# Antibody Fv variants against a Rhizobiaceae Lrp family regulator

The site on this DNA-binding Lrp family transcriptional regulator from Rhizobiaceae mixes nonpolar side chains with charged groups and exposed backbone. A binder has to cover the nonpolar surface while giving the polar groups partners in place of the water it displaces.

Target sequence: MKPIFVQLRCKPGKTYEVADAIYKTELVSELYSTSGEWDLLLKVYISDEAEIGRFVNEKIACIPGIERSLTTITFTAF

Starting Fv: VH: QVQLVQSGAEVKKPGASVKVSCKASGYTFTDFEIHWVRQAPGQGLEWMGYIYPGNGKTKYAQNFQDRVTMTRDTSISTAYMELSRLRSDDTAVYYCARLNLLKGSFGFAYWGQGTTVTVSS VL: DIVMSQSPSSLSASVGDRVTITCKSSQSVYDSGLGRFLLAWYQQKPGKSPKLLIYWASKLQSGVPDRFSGSGSGTDFTLTISSLQPEDFATYYCQQQTGYATFGQGTKLEIK

Predicted starting complex, target first:
Amino acid sequence: MKPIFVQLRCKPGKTYEVADAIYKTELVSELYSTSGEWDLLLKVYISDEAEIGRFVNEKIACIPGIERSLTTITFTAF
Amino acid sequence: QVQLVQSGAEVKKPGASVKVSCKASGYTFTDFEIHWVRQAPGQGLEWMGYIYPGNGKTKYAQNFQDRVTMTRDTSISTAYMELSRLRSDDTAVYYCARLNLLKGSFGFAYWGQGTTVTVSS
Amino acid sequence: DIVMSQSPSSLSASVGDRVTITCKSSQSVYDSGLGRFLLAWYQQKPGKSPKLLIYWASKLQSGVPDRFSGSGSGTDFTLTISSLQPEDFATYYCQQQTGYATFGQGTKLEIK
Repeated sequence: MKPIFVQLRCKPGKTYEVADAIYKTELVSELYSTSGEWDLLLKVYISDEAEIGRFVNEKIACIPGIERSLTTITFTAF
Repeated sequence: QVQLVQSGAEVKKPGASVKVSCKASGYTFTDFEIHWVRQAPGQGLEWMGYIYPGNGKTKYAQNFQDRVTMTRDTSISTAYMELSRLRSDDTAVYYCARLNLLKGSFGFAYWGQGTTVTVSS
Repeated sequence: DIVMSQSPSSLSASVGDRVTITCKSSQSVYDSGLGRFLLAWYQQKPGKSPKLLIYWASKLQSGVPDRFSGSGSGTDFTLTISSLQPEDFATYYCQQQTGYATFGQGTKLEIK
């Protein structure tokens, strides 16, 4: 199993509501607010059997208040 | 509270099949692998395989590949393990366990109570 | 498959003793994607389900007393109980999780 990182851009004024909804999923190991183009950064561990794109869409990106997301797949932890 | 509740004890004859259920509660059933581990009387733990309930994909231990089938019913948050062509050395306690992938808890942190399967002629 | 070998198979000790149980894997259990050794330790009492003690070789599971610790790297791993308590009478298993699981054969700890 490997971690993935998901960055979220939230609708104006919705960042804390989205962060609370993400936290309640119990899927996210780390959750940060960030500056710049993205509002939230998530670290998520997922099963090797999960299809990453489908998992993110069904469990994370569906949360009300999210405008767009970017998923980063990792290869090696240094 | 995460809870895994298994079906009751079974007594089977050699050549039969057994299907053990594991009902999950307190979390989103589709998000975590359910593993099956057995323990023969006086013996150690033996891993049998897993199912990912989100899509039903499985992985089986090589020595069970030909005889085990793991399934789930997402509408009732229940995983199943079926072992066919039973023989006396399949007598064991069968456990389900959830694989945790969370910060601070990574591994088999939640176990069912176990289901005793006795195979005797 | 990765074989997990535990030593000793059994031991007797007194309350207050320091106890060390070892586990050796037939090949590395390091996961480069996680940067971790995927090795766990479990405690099991008679008639009960196993209890997770240690994950990633050395991380203490939430709610486990800090007299339990894990160490090791590569293929050699150790579970230590720093001051044995009466409730620590149990069988201990190491386990690797590199896409599938294998358990050591167990170490039975008897308290004198």

All structures and effects on binding described here are computed predictions, not laboratory measurements. Binder residues carry H: (heavy chain) or L: (light chain) and are numbered sequentially along each chain, while target residues have no prefix. Each round mutates the template, the best design so far, and is compared with it. Mutations are carried forward only when predicted affinity increases.

## Round 1

H:E33Y/H:K57R sharply decreases predicted affinity. In the template, H:E33 of CDR-H1 hydrogen-bonds to S47, and H:K57 of CDR-H2 rests against E49. The variant cannot be placed reliably on the target. A bulky ring may fit poorly beside S47, but the two mutations are not separated.

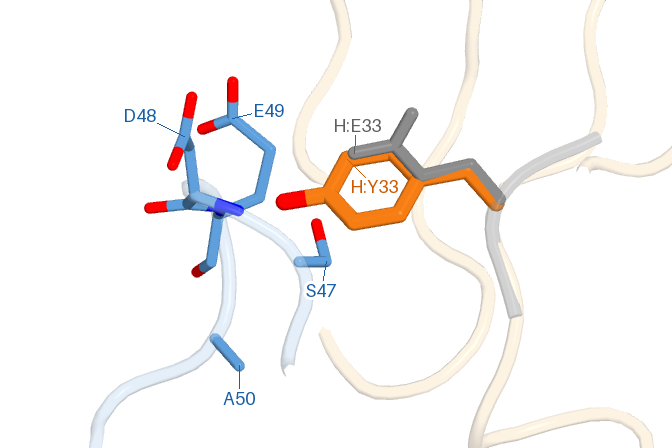
H:E33Y is overlaid on the template's pose near S47, D48 and E49, with the old side chain gray, the new one orange and target residues blue. The close-ups each come from a single predicted structure, whose polar contacts are dashed; the text goes by what most predictions agree on, which may be fewer bonds.

## Round 2

With H:D31R/H:L101F, predicted affinity decreases greatly. H:D31 in CDR-H1 touches L27 and forms a salt bridge with K59, while H:L101 in CDR-H3 lies against M1, Y45 and I46. No dependable binding mode emerges for the variant. Repulsion between arginine and K59 and crowding by phenylalanine are both plausible causes.

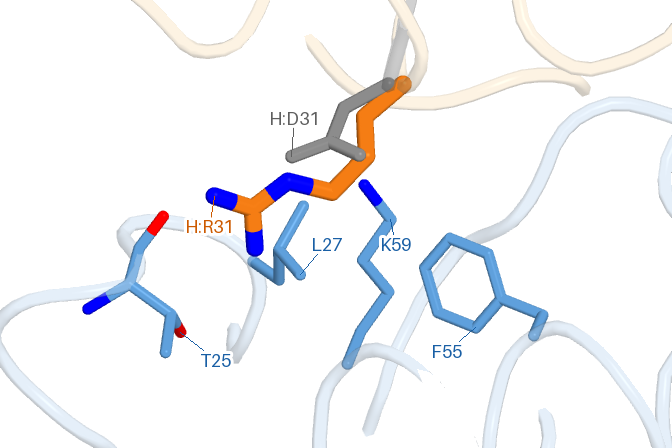
H:D31R is superimposed on the template's pose beside T25, L27, F55 and K59.

## Round 3

H:F32Y/H:N55F/H:F106N produces a large decrease in predicted affinity. Originally, H:F32 grazes E26, H:N55 hydrogen-bonds to the E49 backbone, and H:F106 covers M1. The new contacts are uncertain, but the mutations remove a hydrogen-bonding amide from CDR-H2 and a nonpolar ring from CDR-H3, and either loss could matter.

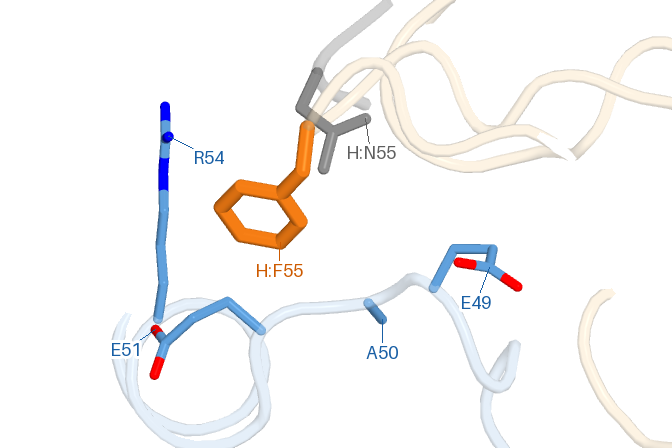
H:N55F is shown with E49, A50, E51 and R54.

## Round 4

Predicted affinity decreases steeply for H:L99T/L:L34I. Both leucines contact M1 in the template, and L:L34 of CDR-L1 also meets Y45. The variant's position is unresolved. Both replacements branch at the beta carbon and threonine adds polarity, so either might disturb the packing around M1.

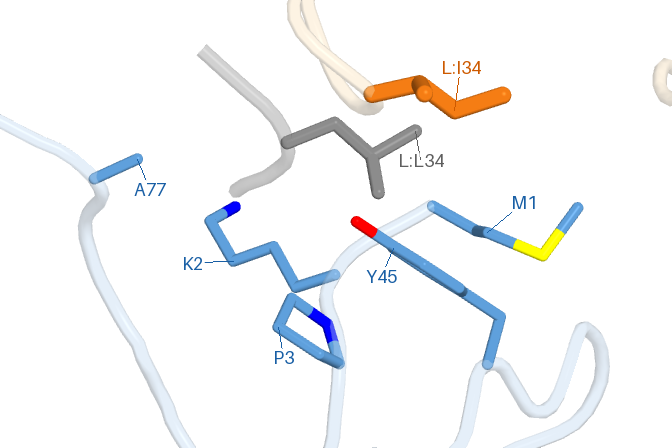
L:L34I appears among M1, P3, Y45 and A77.

## Round 5

The CDR-H2 combination H:Y50G/H:N55D/H:K57G strongly decreases predicted affinity. All three original residues engage E49, with H:Y50 and H:N55 supplying hydrogen bonds. The variant yields no trustworthy complex. The glycines probably strip support from E49, while aspartate brings a like charge near it.

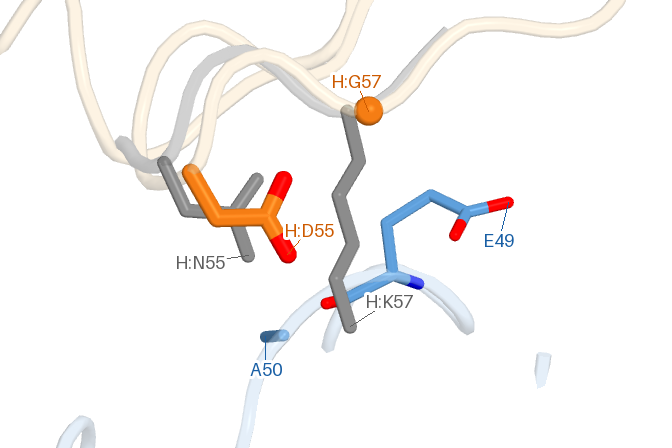
H:N55D/H:K57G is laid onto the template's pose next to E49 and A50.

## Round 6

H:F32N/L:L34I increases predicted affinity, and both mutations enter the template. H:N32 gives up the marginal contact with E26, L:I34 retains M1 and Y45, and H:L102 gains packing against E26. Neither mutation can be credited alone. Since isoleucine is accommodated here, H:L99T becomes the likelier liability in round 4.

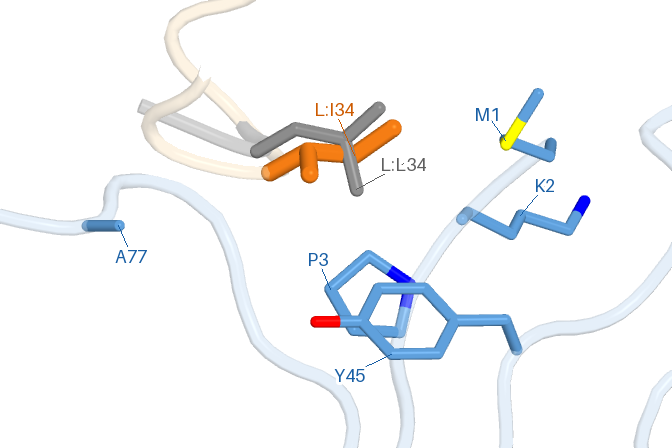
L:L34I is drawn with M1, K2, P3, Y45 and A77.

## Round 7

For H:Y50F/H:Y52D/H:L102N, predicted affinity decreases sharply. H:F50 loses the hydrogen bond to E49 and scarcely reaches it, and H:D52 abandons the packing against S47, E49 and A50. The hydrogen bonds from H:E33 and H:N55 also disappear. H:N102, replacing a leucine that lies on E26 and L27, bonds to the backbone of L27, S29 and Y45, but this apparently cannot offset the loosened hold on the S47–A50 loop.

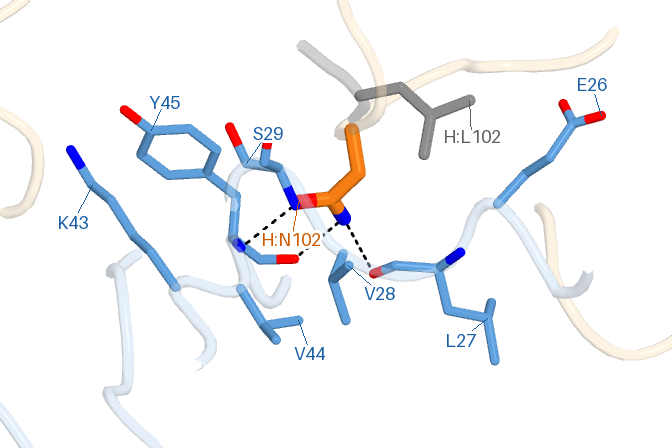
H:L102N is shown with E26, L27, V28, S29 and Y45.

## Round 8

The single mutation L:G35F greatly decreases predicted affinity. Glycine only brushes A77, whereas phenylalanine packs against it, and neighboring L:I34 shifts from M1 to P3. These contacts do not explain so large a loss. CDR-L1 may depend on the small size or backbone freedom of glycine.

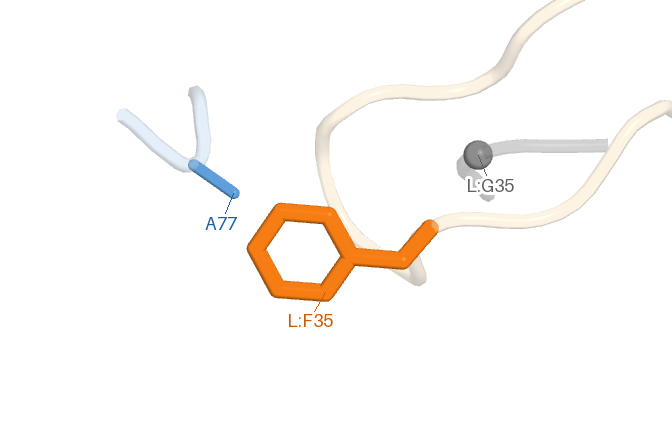
L:G35F appears beside A77.

## Round 9

Predicted affinity is essentially unchanged by H:T30Q/H:Y52F/H:L102I, so the template stays. H:Q30 loses the threonine's hydrogen bond to K59. H:F52 preserves contact with S47, E49 and A50, as H:I102 does with E26 and L27. Unless opposing effects cancel, the ring of H:Y52 matters more than its hydroxyl, and the H:T30 bond is dispensable.

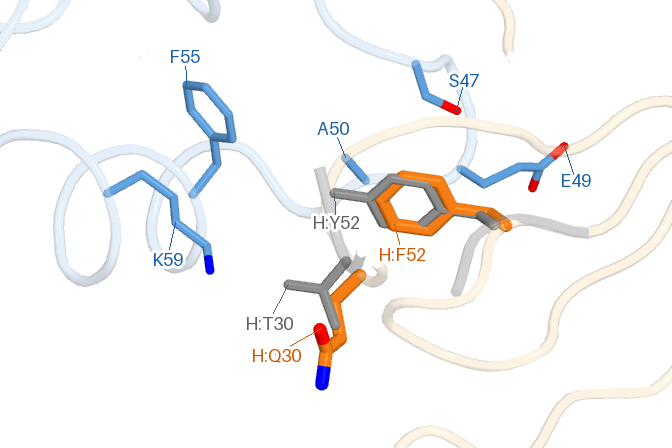
H:Y52F/H:T30Q is drawn with S47, E49, A50, F55 and K59.

## Round 10

H:D31Y/H:Y50F/H:L102F decreases predicted affinity. H:Y31 still touches L27 and K59 but cannot form the salt bridge. H:F50 lies against E49 without a hydrogen bond, and H:F102 keeps E26 while losing L27. Each mutation gives up an interaction, so the cost cannot be assigned to one.

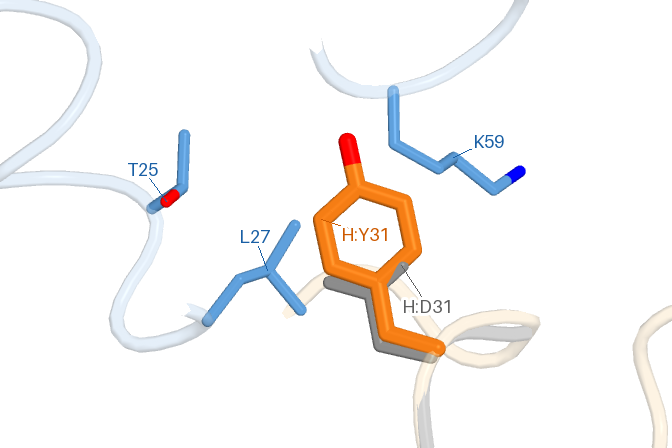
H:D31Y is shown near T25, L27 and K59.

## Round 11

A decrease in predicted affinity follows H:N32F/H:N55S/H:K103M. Unlike asparagine, H:F32 packs against E26 and L27. The shorter H:S55 loses the bond to the E49 backbone, H:M103 contacts Y23 instead of S29, and L:I34 moves from M1 to P3. The losses at E49 or S29 may outweigh the added packing.

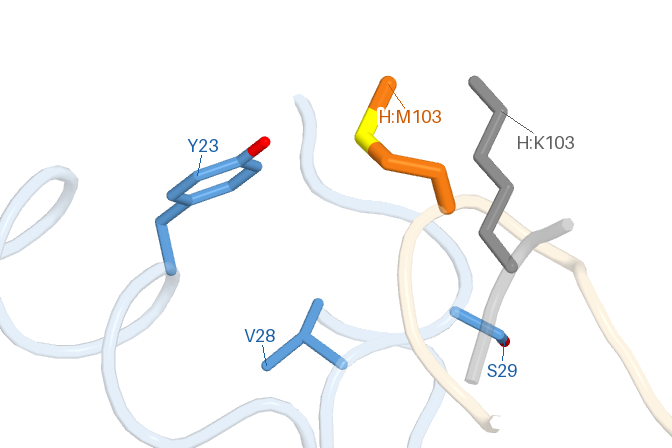
H:K103M appears with Y23, V28 and S29.

## Round 12

With L:G33N, predicted affinity increases, and the variant becomes the template. Glycine merely skims P3, F75 and A77. Asparagine packs against P3 and F75 and hydrogen-bonds to the backbone and side chain of T74, while L:I34 gains contact with P3. The benefit belongs to this one mutation, probably because a compact amide fills the space while pairing with the polar groups it covers.

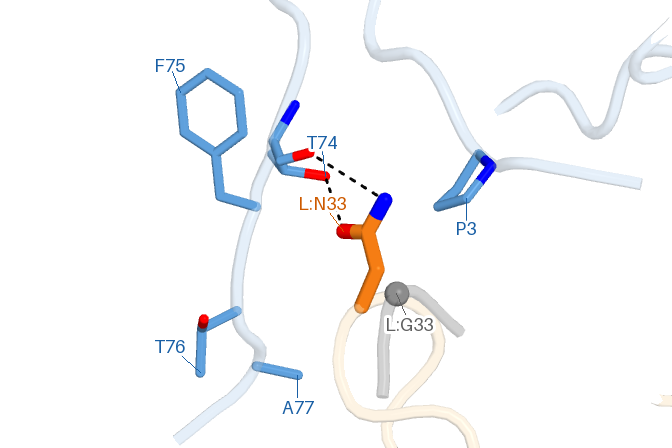
L:G33N is drawn among P3, T74, F75 and A77.

## Round 13

H:E33L/L:S32L/L:N33T brings a steep decrease in predicted affinity. In the template, H:E33 bonds to S47, L:N33 bonds to T74, and L:S32 pairs backbone to backbone with A77. The variant has no reliable placement. Leucine cannot reproduce the glutamate's hydrogen bond and threonine may not reach T74, although their separate effects are unknown.

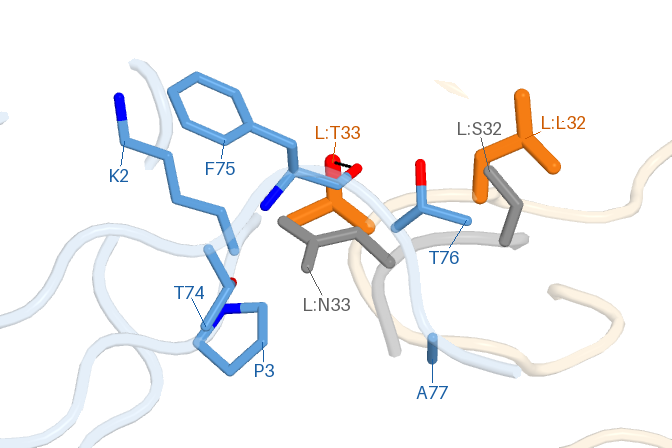
L:N33T/L:S32L is shown with P3, T74, F75 and A77.

## Round 14

On its own, H:Y50N sharply decreases predicted affinity. Tyrosine both packs against E49 and hydrogen-bonds to it, whereas asparagine makes no lasting target contact. Elsewhere, H:T30 loses its bond to K59, and a new salt bridge from H:K57 to E49 does not make up the deficit. Polarity alone seems insufficient without the reach and surface of the ring.

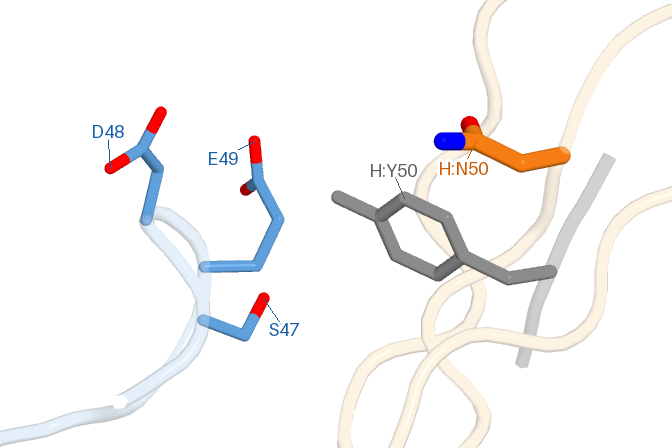
H:Y50N appears near S47, D48 and E49.

## Round 15

Predicted affinity decreases with H:Y50R/H:L99V. Arginine keeps the packing against E49 and replaces the hydrogen bond with a salt bridge. Neither H:L99 in this template nor H:V99 contacts the target consistently, and H:E33 gains contact with M1. The contacts offer no clear explanation: flexible arginine may substitute imperfectly for tyrosine, or valine may alter CDR-H3 indirectly.

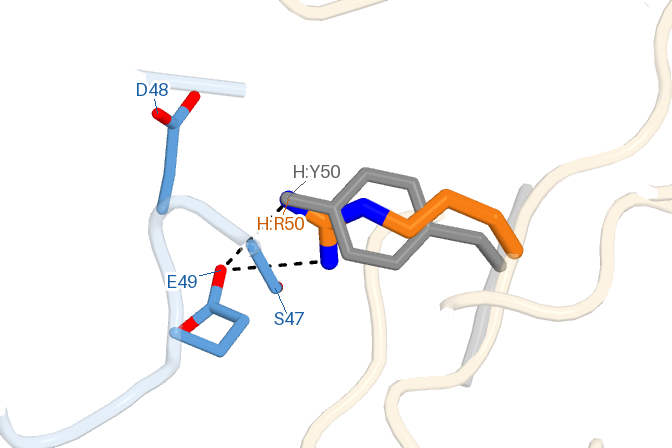
H:Y50R is drawn beside S47, D48 and E49.

## Round 16

H:D31Y/H:N32F/H:G54D increases predicted affinity, and all three mutations are carried forward. H:Y31 trades the K59 salt bridge for packing across T25, L27 and K59. The other two positions previously lacked steady contacts. Now H:F32 covers E26 and L27, and H:D54 forms a salt bridge with K59 despite the like charge of nearby E58. H:R98 also pairs with E26, while H:T30 releases K59.

H:D31Y and H:N32F each accompanied a decrease in predicted affinity earlier, so context appears important. Plausibly, H:D54 takes over the charge pairing and frees H:Y31 to provide packing.

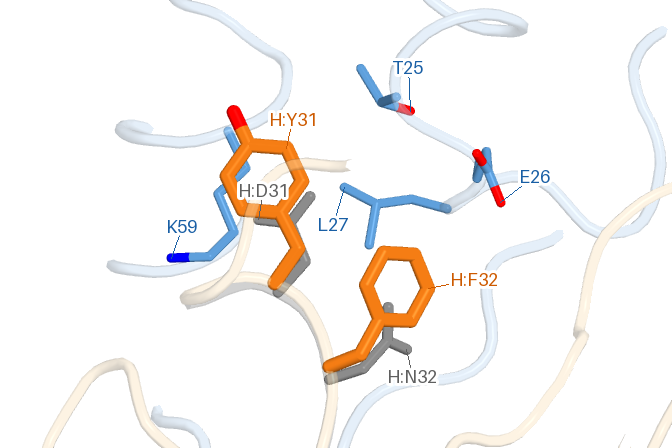
H:D31Y/H:N32F is shown with T25, E26, L27 and K59.

## Round 17

A large decrease in predicted affinity accompanies H:G26Y/H:R98K/H:G104T. H:Y26, like the glycine, hardly reaches the target's E26, and H:K98 loses the salt bridge to E26 despite keeping its charge. H:T104 touches S29, but the backbone hydrogen bonds that H:G104 and H:K103 made with S29 vanish. A branched side chain may prevent CDR-H3 from aligning with this strand, though that effect is not isolated.

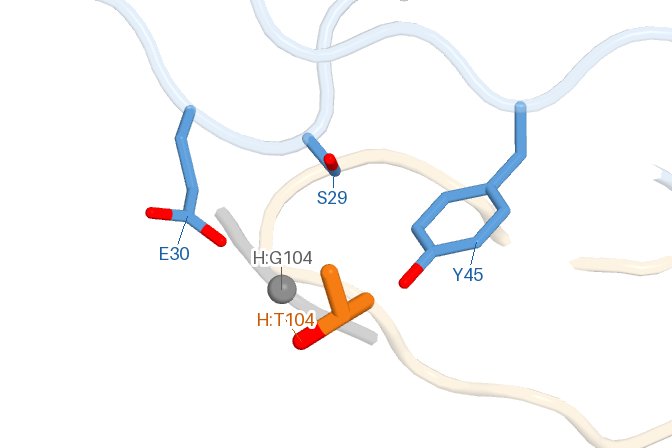
H:G104T appears with S29, E30 and Y45.

## Round 18

H:Y52T/H:F106D strongly decreases predicted affinity. In the template, H:Y52 spans S47, E49 and A50, and H:F106 lies against M1 and Y45. The variant's binding geometry is uncertain. Removing these rings probably sacrifices packing, and aspartate would be costly to bury against a largely nonpolar patch.

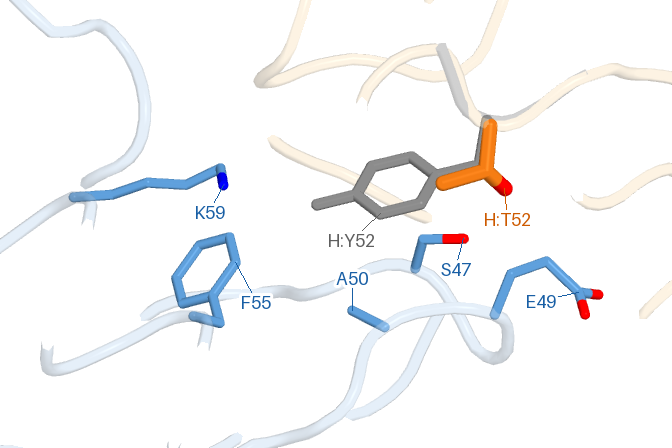
H:Y52T is overlaid on the template's pose near S47, E49 and A50.

## The best design and what the target favors

The best design is the round 16 variant: VH: QVQLVQSGAEVKKPGASVKVSCKASGYTFTYFEIHWVRQAPGQGLEWMGYIYPDNGKTKYAQNFQDRVTMTRDTSISTAYMELSRLRSDDTAVYYCARLNLLKGSFGFAYWGQGTTVTVSS VL: DIVMSQSPSSLSASVGDRVTITCKSSQSVYDSNIGRFLLAWYQQKPGKSPKLLIYWASKLQSGVPDRFSGSGSGTDFTLTISSLQPEDFATYYCQQQTGYATFGQGTKLEIK

Its predicted affinity is far higher than that of the starting Fv, and its interface is modelled with confidence. It carries H:D31Y/H:G54D/L:G33N/L:L34I, with H:F32 restored to its starting identity.

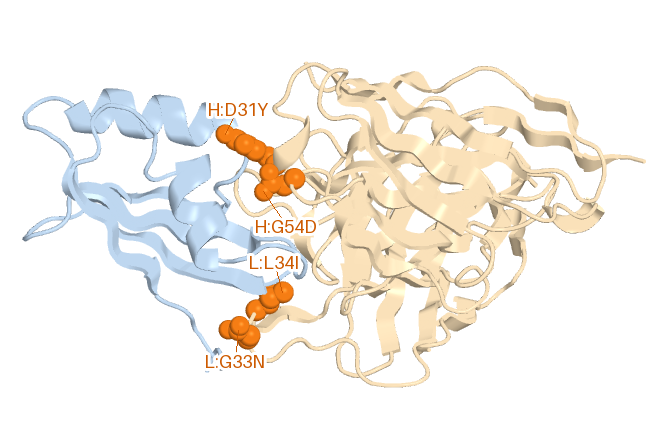
The final complex shows the target in pale blue, the binder in pale orange and the side chains that differ from the start as orange spheres.

At the S47–A50 loop, the predictions favor aromatic packing combined with hydrogen bonds. Tyrosine is preferred at H:Y50, since every variant replacing it ranks lower, whereas H:Y52 appears to need only its ring. H:E33 and H:N55 supply polar partners for S47 and the E49 backbone.

Around M1, P3 and Y45, they favor nonpolar side chains at H:L99, H:L101, H:F106 and L:I34. Nearby, the amide of L:N33 engages T74 and the L:S32 backbone pairs with A77. Along Y23–V28, the preferred arrangement combines the rings of H:Y31 and H:F32 with aliphatic H:L102. Acidic H:D54 pairs with K59, H:R98 pairs with E26, and the backbone of H:K103 and H:G104 meets S29.

The predictions argue most directly against shortening H:Y50 or adding bulk at L:G35. Combined mutations also caution against branching at H:G104, small polar residues at H:Y52 or H:F106, hydrophobic replacements for H:E33, and positive charge facing K59. Added contacts appear most useful when the existing hydrogen bonds to S47, E49 and S29 survive.